The target is AmpD from Bacillota, an N-acetylmuramyl-L-alanine amidase, one of a family of enzymes that cleave peptides from bacterial cell wall material.

Target sequence: MIYQSEPSMVSRSGWGARSATNNLVNLGSKQYIVIHHAGDANDNIVKVYPDEKAAMKRYQEIHMDSNGWADIGYHYCVGIKGTILQGRNDTKEGVHTPGYNYCSIAVMIHGNYDIRSLTSTQKSKLVSLLAWLCYTNNISPSKIYGHGDLASSSCPGSSVKSQLSSIRGLVMNKLYPQPEN

The site is made largely of loops, together with a helical stretch running from Arg58 to Asn67. It offers aromatic and aliphatic surface, including Trp69, Val95, His96 and Pro98, mixed with polar side chains and backbone groups.

The starting design is a 94-residue minibinder: MSEVVTNNRSLMAQARAVYEALRDADTLLLIFRDEDGRTFTFRVNPRRHRNPQSFAEEVSQALLDLVGLDPDSQAPDGRLPYPLLVRVIVLDDR

Predicted starting complex, target first:
Amino acid sequence: MIYQSEPSMVSRSGWGARSATNNLVNLGSKQYIVIHHAGDANDNIVKVYPDEKAAMKRYQEIHMDSNGWADIGYHYCVGIKGTILQGRNDTKEGVHTPGYNYCSIAVMIHGNYDIRSLTSTQKSKLVSLLAWLCYTNNISPSKIYGHGDLASSSCPGSSVKSQLSSIRGLVMNKLYPQPEN
Amino acid sequence: MSEVVTNNRSLMAQARAVYEALRDADTLLLIFRDEDGRTFTFRVNPRRHRNPQSFAEEVSQALLDLVGLDPDSQAPDGRLPYPLLVRVIVLDDR
């Protein structure tokens, strides 16, 4: 693997994250990266909160106040404009994929990808984030899965699911570039 | 242990209580039933968890996945239309 720089991202303080309400469990083994979408009905969260920081705060509020979780369940998000936002500290277990939280990093894309399309900007930012995560954690791009590949779920939506193979290939090319003229 | 759960805080409290009672079990089978009598069943391993909150979080996420509930359809007061936990079966014989 060749070096991958950490992509620019909005920190927890940068989007106004609340502190976790309980002690989080340390994430020991990082074997998978699992791709999610928010999946909100009628794309409602991103329509009401078109500002990516505000949407991120709303997703944390849902997870903490509606679901009763200690923090937002995802480690990283990609917003509707392609901004990368830090979620739960990736040294801690997320809440995103039953049976896999103990061994995986979660990346969630804001919006519902059964009704919206993944944009080229979002895809480019997602690929940069995934390449960095694979590099820093020694994870093969072949271990990038959609939520529905590992659990009974339609997540991460049709527009993302249909592109997972292309995304893995783009990440592979960043990690193992071929000499070309 | 079949009390009616009317919000997600009750589900989280029940799941934490299950963990406190059965944390040493190898595998639990959790059985939920909705108002239409449909059952939803899944396995959890309490020994993978180090605290009740972590266990309850996995249970709630697994139930959401299984029933297909949309997280953004939740009521503003934090209530979820969860099926009721009706049975816990310990699957380890040791």

Its second helix lies across the target's Trp69 and Pro98, its first helix reaches the stretch from Ser66 to Trp69, and its loops touch the edges. All structures and effects here come from a model's predictions rather than measurements, and real binding may differ. Each candidate is built on the best design so far, the incumbent, and compared with it.

The first candidate carries D70S, and computed binding goes up sharply. Asp70, in the binder loop after the second helix, only grazes the target's Gly39, Asp40 and Ala41, whereas serine hydrogen-bonds to the backbone of Ala38. The likely benefit is a small hydroxyl that fits against the main chain and removes a negative charge near Asp40. The gain comes despite the loss of a salt bridge between binder Glu57 and target Arg88. This candidate becomes the incumbent.

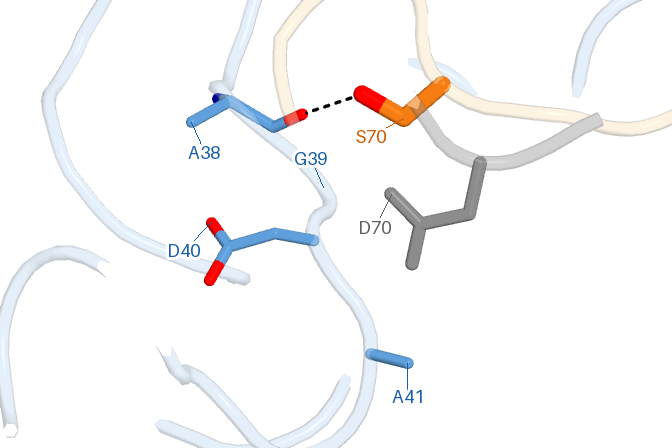
D70S beside target Ala38, Gly39, Asp40 and Ala41, with the old side chain in gray, the new one in orange and the target's residues in blue. In every panel, a dashed line is a polar contact in that particular model; some don't hold up in repeat predictions, and the text doesn't count them.

With E57D, E58K and S70H together, computed binding goes down steeply. The model cannot place this binder reliably, so only the old contacts are informative. On the second helix, Glu57 rests on the target's Trp69 and Val95 and bonds to the Ala70 backbone, while Glu58 lies against Pro98. Shortening one, reversing the charge of the other or replacing Ser70 with a ring could each be responsible.

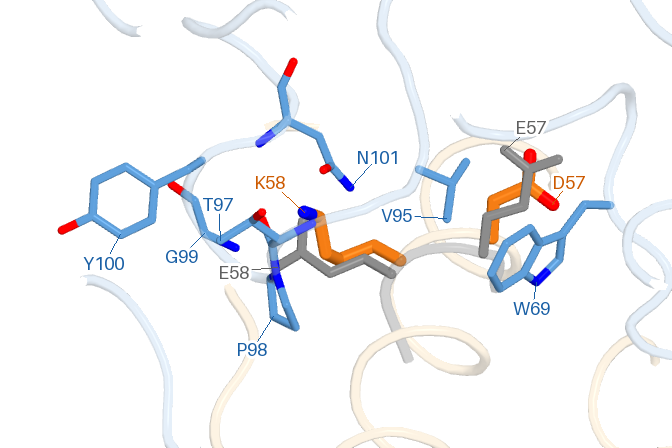
E57D and E58K, laid onto the earlier design's pose, near target Trp69, Val95 and Pro98.

Next come R48M, D65H and S73Y, which send computed binding far down. Again no dependable pose emerges. In the incumbent, the loop residues Arg48 and Ser73 meet the target's Tyr102 and Asp40 respectively, and Asp65 on the second helix touches Pro98 and hydrogen-bonds to His147. The new rings may be too large for these places, but the three effects cannot be separated.

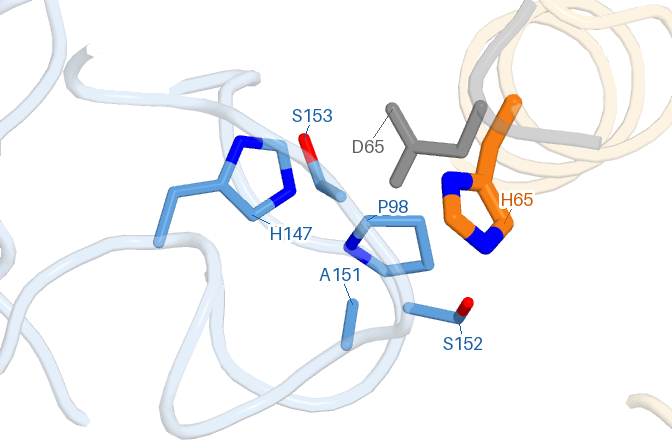
D65H with target Pro98, His147, Ala151, Ser152 and Ser153.

R48E alone brings computed binding down a long way. Arginine both lies against the target's Tyr102 and hydrogen-bonds to it, while glutamate finds no lasting partner. A long cationic side chain probably suits the tyrosine better than a shorter anion does. A new bond from binder Asn51 to the backbone of target Asn23 does not compensate, and Arg48 stays.

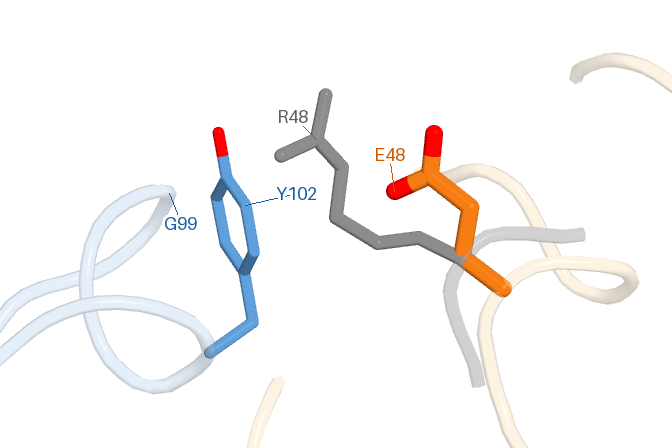
R48E near target Gly99 and Tyr102.

Computed binding also goes far down for R48M, N51T and Q74R, all in binder loops. Methionine keeps contact with the target's Tyr102 but cannot make the hydrogen bond, and Thr51 is as peripheral as the asparagine was. Position 74 trades contact with target Ile62 for a bond to Asn67, and the Glu57 salt bridge returns. The result fits a preference for arginine at 48, although the other edits may contribute.

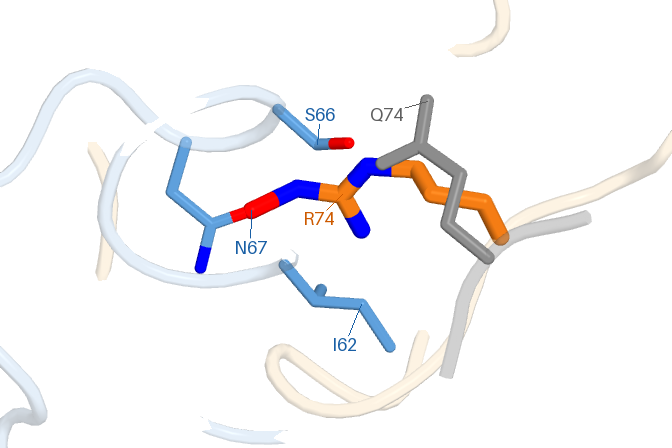
Q74R beside target Ile62, Ser66 and Asn67.

E57P leaves computed binding about level. Proline, in the second helix, keeps the contact with target Val95 but gives up those with Trp69 and Ala70. Elsewhere, binder Ser54 gains a bond to Glu93 and the Pro71 backbone one to His63, while Gln53 loses its bond to Gly68 and Arg48 no longer lies against Tyr102. The shifts seem to cancel, suggesting that glutamate is dispensable here, and the incumbent stands.

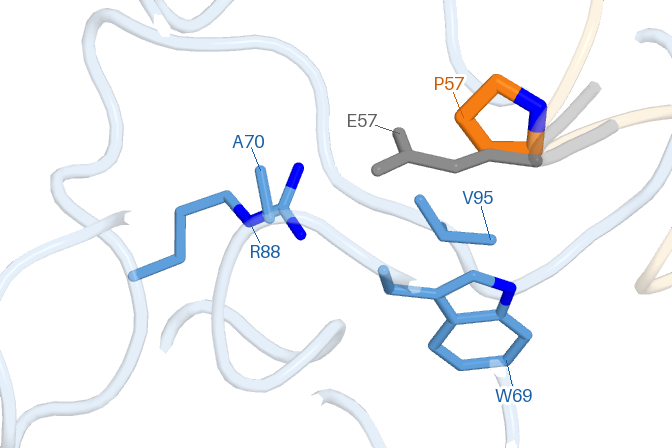
E57P with target Trp69, Ala70, Arg88 and Val95.

Under P76Y, computed binding goes down. The loop proline has no regular contact with the target, whereas tyrosine reaches Ser66, and binder Asn8 loses its hold on that same serine. The ring may be crowding this edge or the loop may miss the proline's stiffness; the contacts do not settle which.

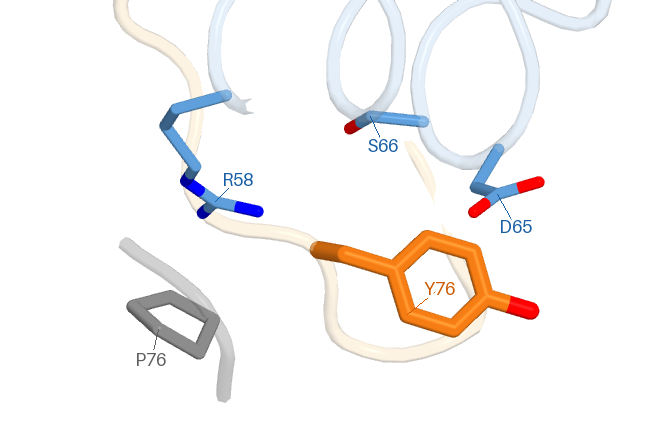
P76Y near target Arg58, Asp65 and Ser66.

The pair Q53L and S73D also takes computed binding down. Gln53, on the second helix, sits against the target's Asn22 and bonds to the Gly68 backbone, but leucine has no polar tip and merely brushes Asn23 and Ala70. Asp73 gains a bond to the backbone of target Ala41, yet puts a carboxylate against Asp40. Either the lost bond or the like charges could explain the drop, which the returning Glu57 salt bridge does not prevent.

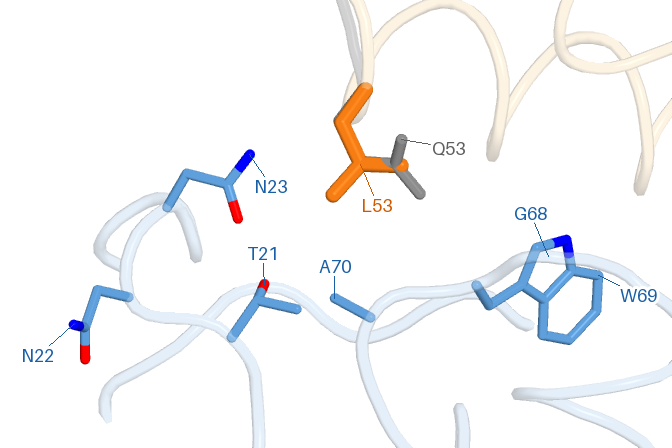
Q53L among target Asn22, Asn23, Gly68 and Ala70.

For P71R, computed binding goes down heavily. On paper arginine looks good: it keeps this loop position's backbone bond to target Asn67 and its contact with Trp69, then reaches His96 and bonds to its backbone. Binder Gln61 gains contacts too and the Glu57 salt bridge reappears, while Glu58 leaves Pro98. The contacts do not explain so large a loss. Perhaps proline holds the loop in shape, or a positive charge is costly among the target's histidines.

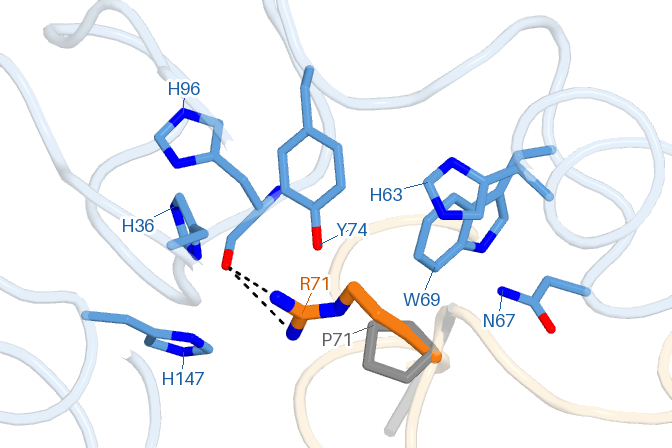
P71R with target His63, Asn67, Trp69 and His96.

Combining E58S, S60M and D72H makes little difference to computed binding. On the second helix, Ser58 lets go of the target's Pro98, and Met60 replaces a hydrogen bond to Trp69 with packing against it and Asn67. In the loop, Asp72 nestles against target Ala38, Tyr59 and Tyr74, bonding to His63 and Tyr74. Histidine loses the Tyr74 bond but adds one to the Ala38 backbone and touches Ile45 and Ile62. Binder Asn8 meanwhile disengages. Gains and losses may offset each other, and none of these edits is kept.

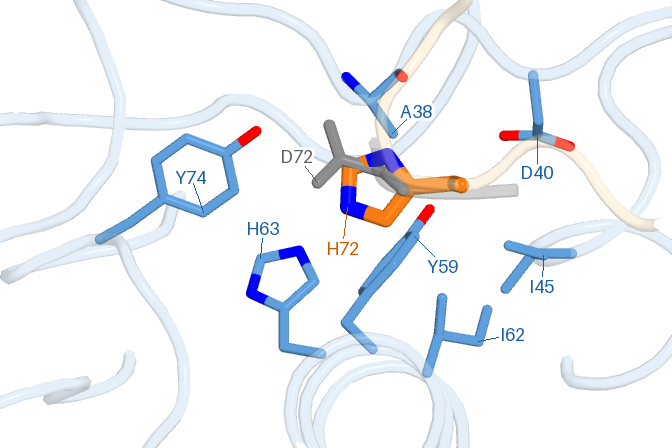
D72H among target Ala38, Ile45, Tyr59, Ile62, His63 and Tyr74.

L11V, Q61I and L64F arrive together, and computed binding goes up. Position 11, on the first helix, makes no consistent target contact before or after. On the second helix, Ile61 keeps glutamine's contacts with the target's Trp69, His96 and Pro98 and adds Val95, while Phe64 settles on Trp69 and Asn67 where leucine hardly reached the tryptophan. Better hydrophobic cover of this patch is the plausible reason, though no edit is isolated. Binder Arg9 also gains a bond to the backbone of target Asp65, Glu58 moves from Pro98 to bond with Asn101, and Asn8 leaves Ser66. All three edits pass into the new incumbent.

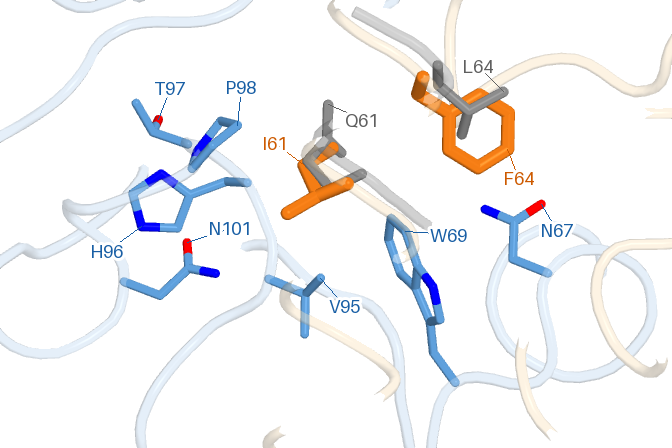
Q61I and L64F against target Asn67, Trp69, Val95, His96 and Pro98.

Computed binding holds roughly steady with R9K. Lysine, on the first helix, loses arginine's bond to the backbone of target Asp65, and binder Asn8 slips off Asn67. Those contacts apparently count for little, but with nothing gained, Arg9 remains.

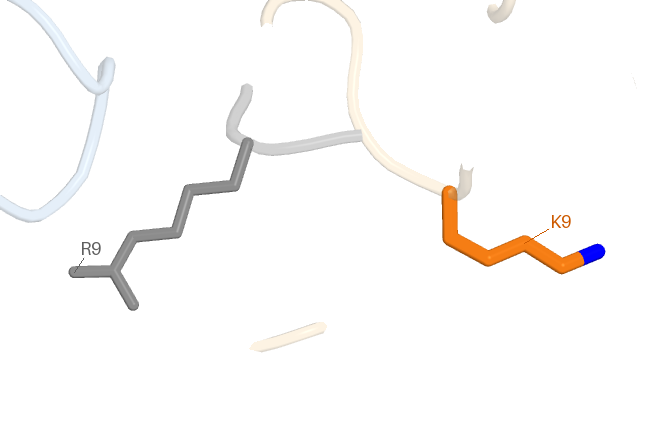
R9K, with the old binder laid onto the new pose and no target residue close enough to be drawn.

With N8A and P76T, computed binding goes up. Asn8 on the first helix rests against the target's Asn67, whereas alanine only skims Ser66 and Asn67. Threonine in the loop, like the proline it replaces, has no persistent target contact. Nothing in these contacts accounts for the gain. Alanine may stabilize the helix, or threonine may let the loop relax, without the bulk that tyrosine brought. Both edits are carried forward.

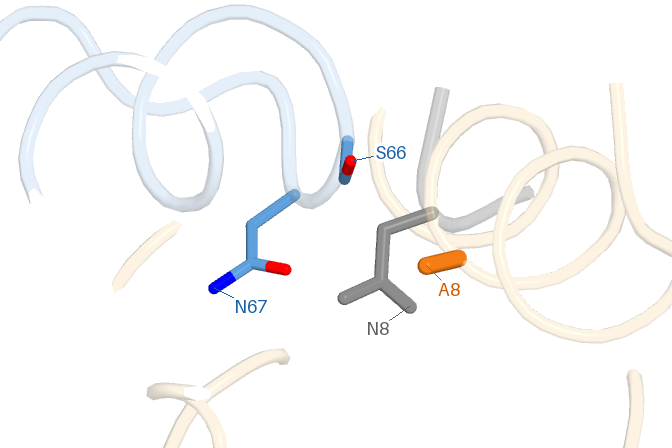
N8A beside target Ser66 and Asn67.

N51R with Q74M leaves computed binding essentially unchanged. Arg51 reaches the backbone of target Asn23, which asparagine only approached. Gln74, by now bonded to the target's Arg58 and Ser66, gives way to a methionine lying on Ile62 and Ser66. These loop positions seem to accept different chemistry, unless the edits mask each other, and the incumbent is retained.

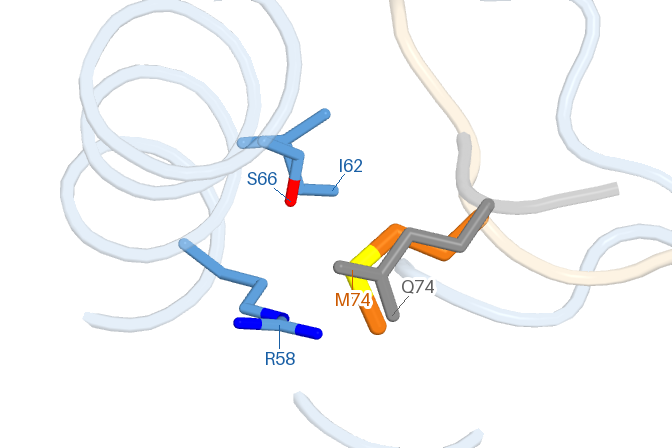
Q74M with target Arg58, Ile62 and Ser66.

E57W with D72R drives computed binding far down. No trustworthy pose remains to inspect. Tryptophan adds bulk where Glu57 meets the target's Trp69 and Val95, and arginine puts a long cation where Asp72 bonds to His63 and Tyr74. Since proline and histidine respectively were tolerated at these positions, poor fit is a likelier cause than loss of the acids, but either edit could be at fault.

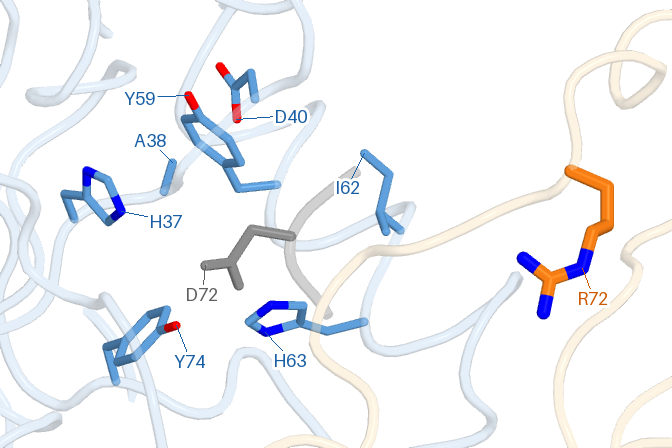
D72R, laid onto the earlier design's pose, among target Ala38, Tyr59, His63 and Tyr74.

The best design overall therefore carries N8A, L11V, Q61I, L64F, D70S and P76T. Its interface is modelled with confidence, and its computed binding is far above that of the start.

Final sequence: MSEVVTNARSVMAQARAVYEALRDADTLLLIFRDEDGRTFTFRVNPRRHRNPQSFAEEVSIALFDLVGLSPDSQATDGRLPYPLLVRVIVLDDR

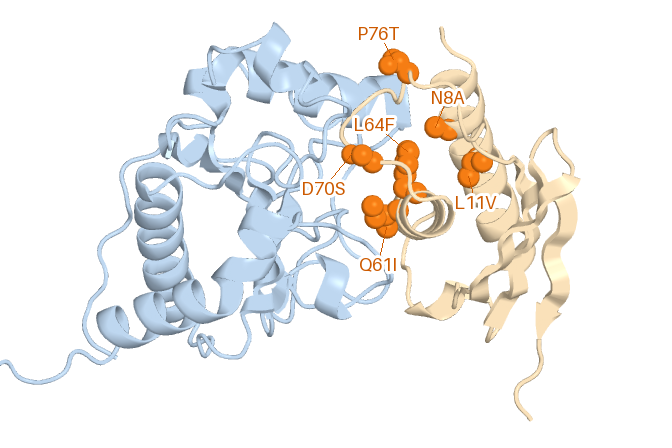
The whole final complex, with the target in pale blue, the binder in pale orange and the side chains that differ from the start as orange spheres.

The predictions favor a binder whose second helix covers the target's Trp69, Val95, His96 and Pro98, with a branched hydrophobic residue at 61 and an aromatic one at 64, a pairing tested only together and alongside L11V. Around this core, the binder's Gln53, Glu57, Glu58, Ser60 and Asp65 supply hydrogen bonds, although 57, 58 and 60 show some latitude. In the following loop, the clearest preferences are serine over aspartate at 70, facing the target's Ala38 backbone, and proline over arginine at 71. Position 72 accepts aspartate, or histidine in combination, against target His63 and Tyr74. Alanine at 8 and threonine at 76 are favored as a pair, and arginine is the safest choice at 48, even though it is not among the final design's contacts.

The predictions argue against acid at 48 or 70, arginine at 71 and tyrosine at 76. Less certainly, since they come only in combinations, they discourage large side chains at 57, 65, 70 and 73, arginine at 72, leucine at 53 and acid at 73. Extra contacts alone are a poor guide: the salt bridge to target Arg88 returns only in candidates whose computed binding goes down.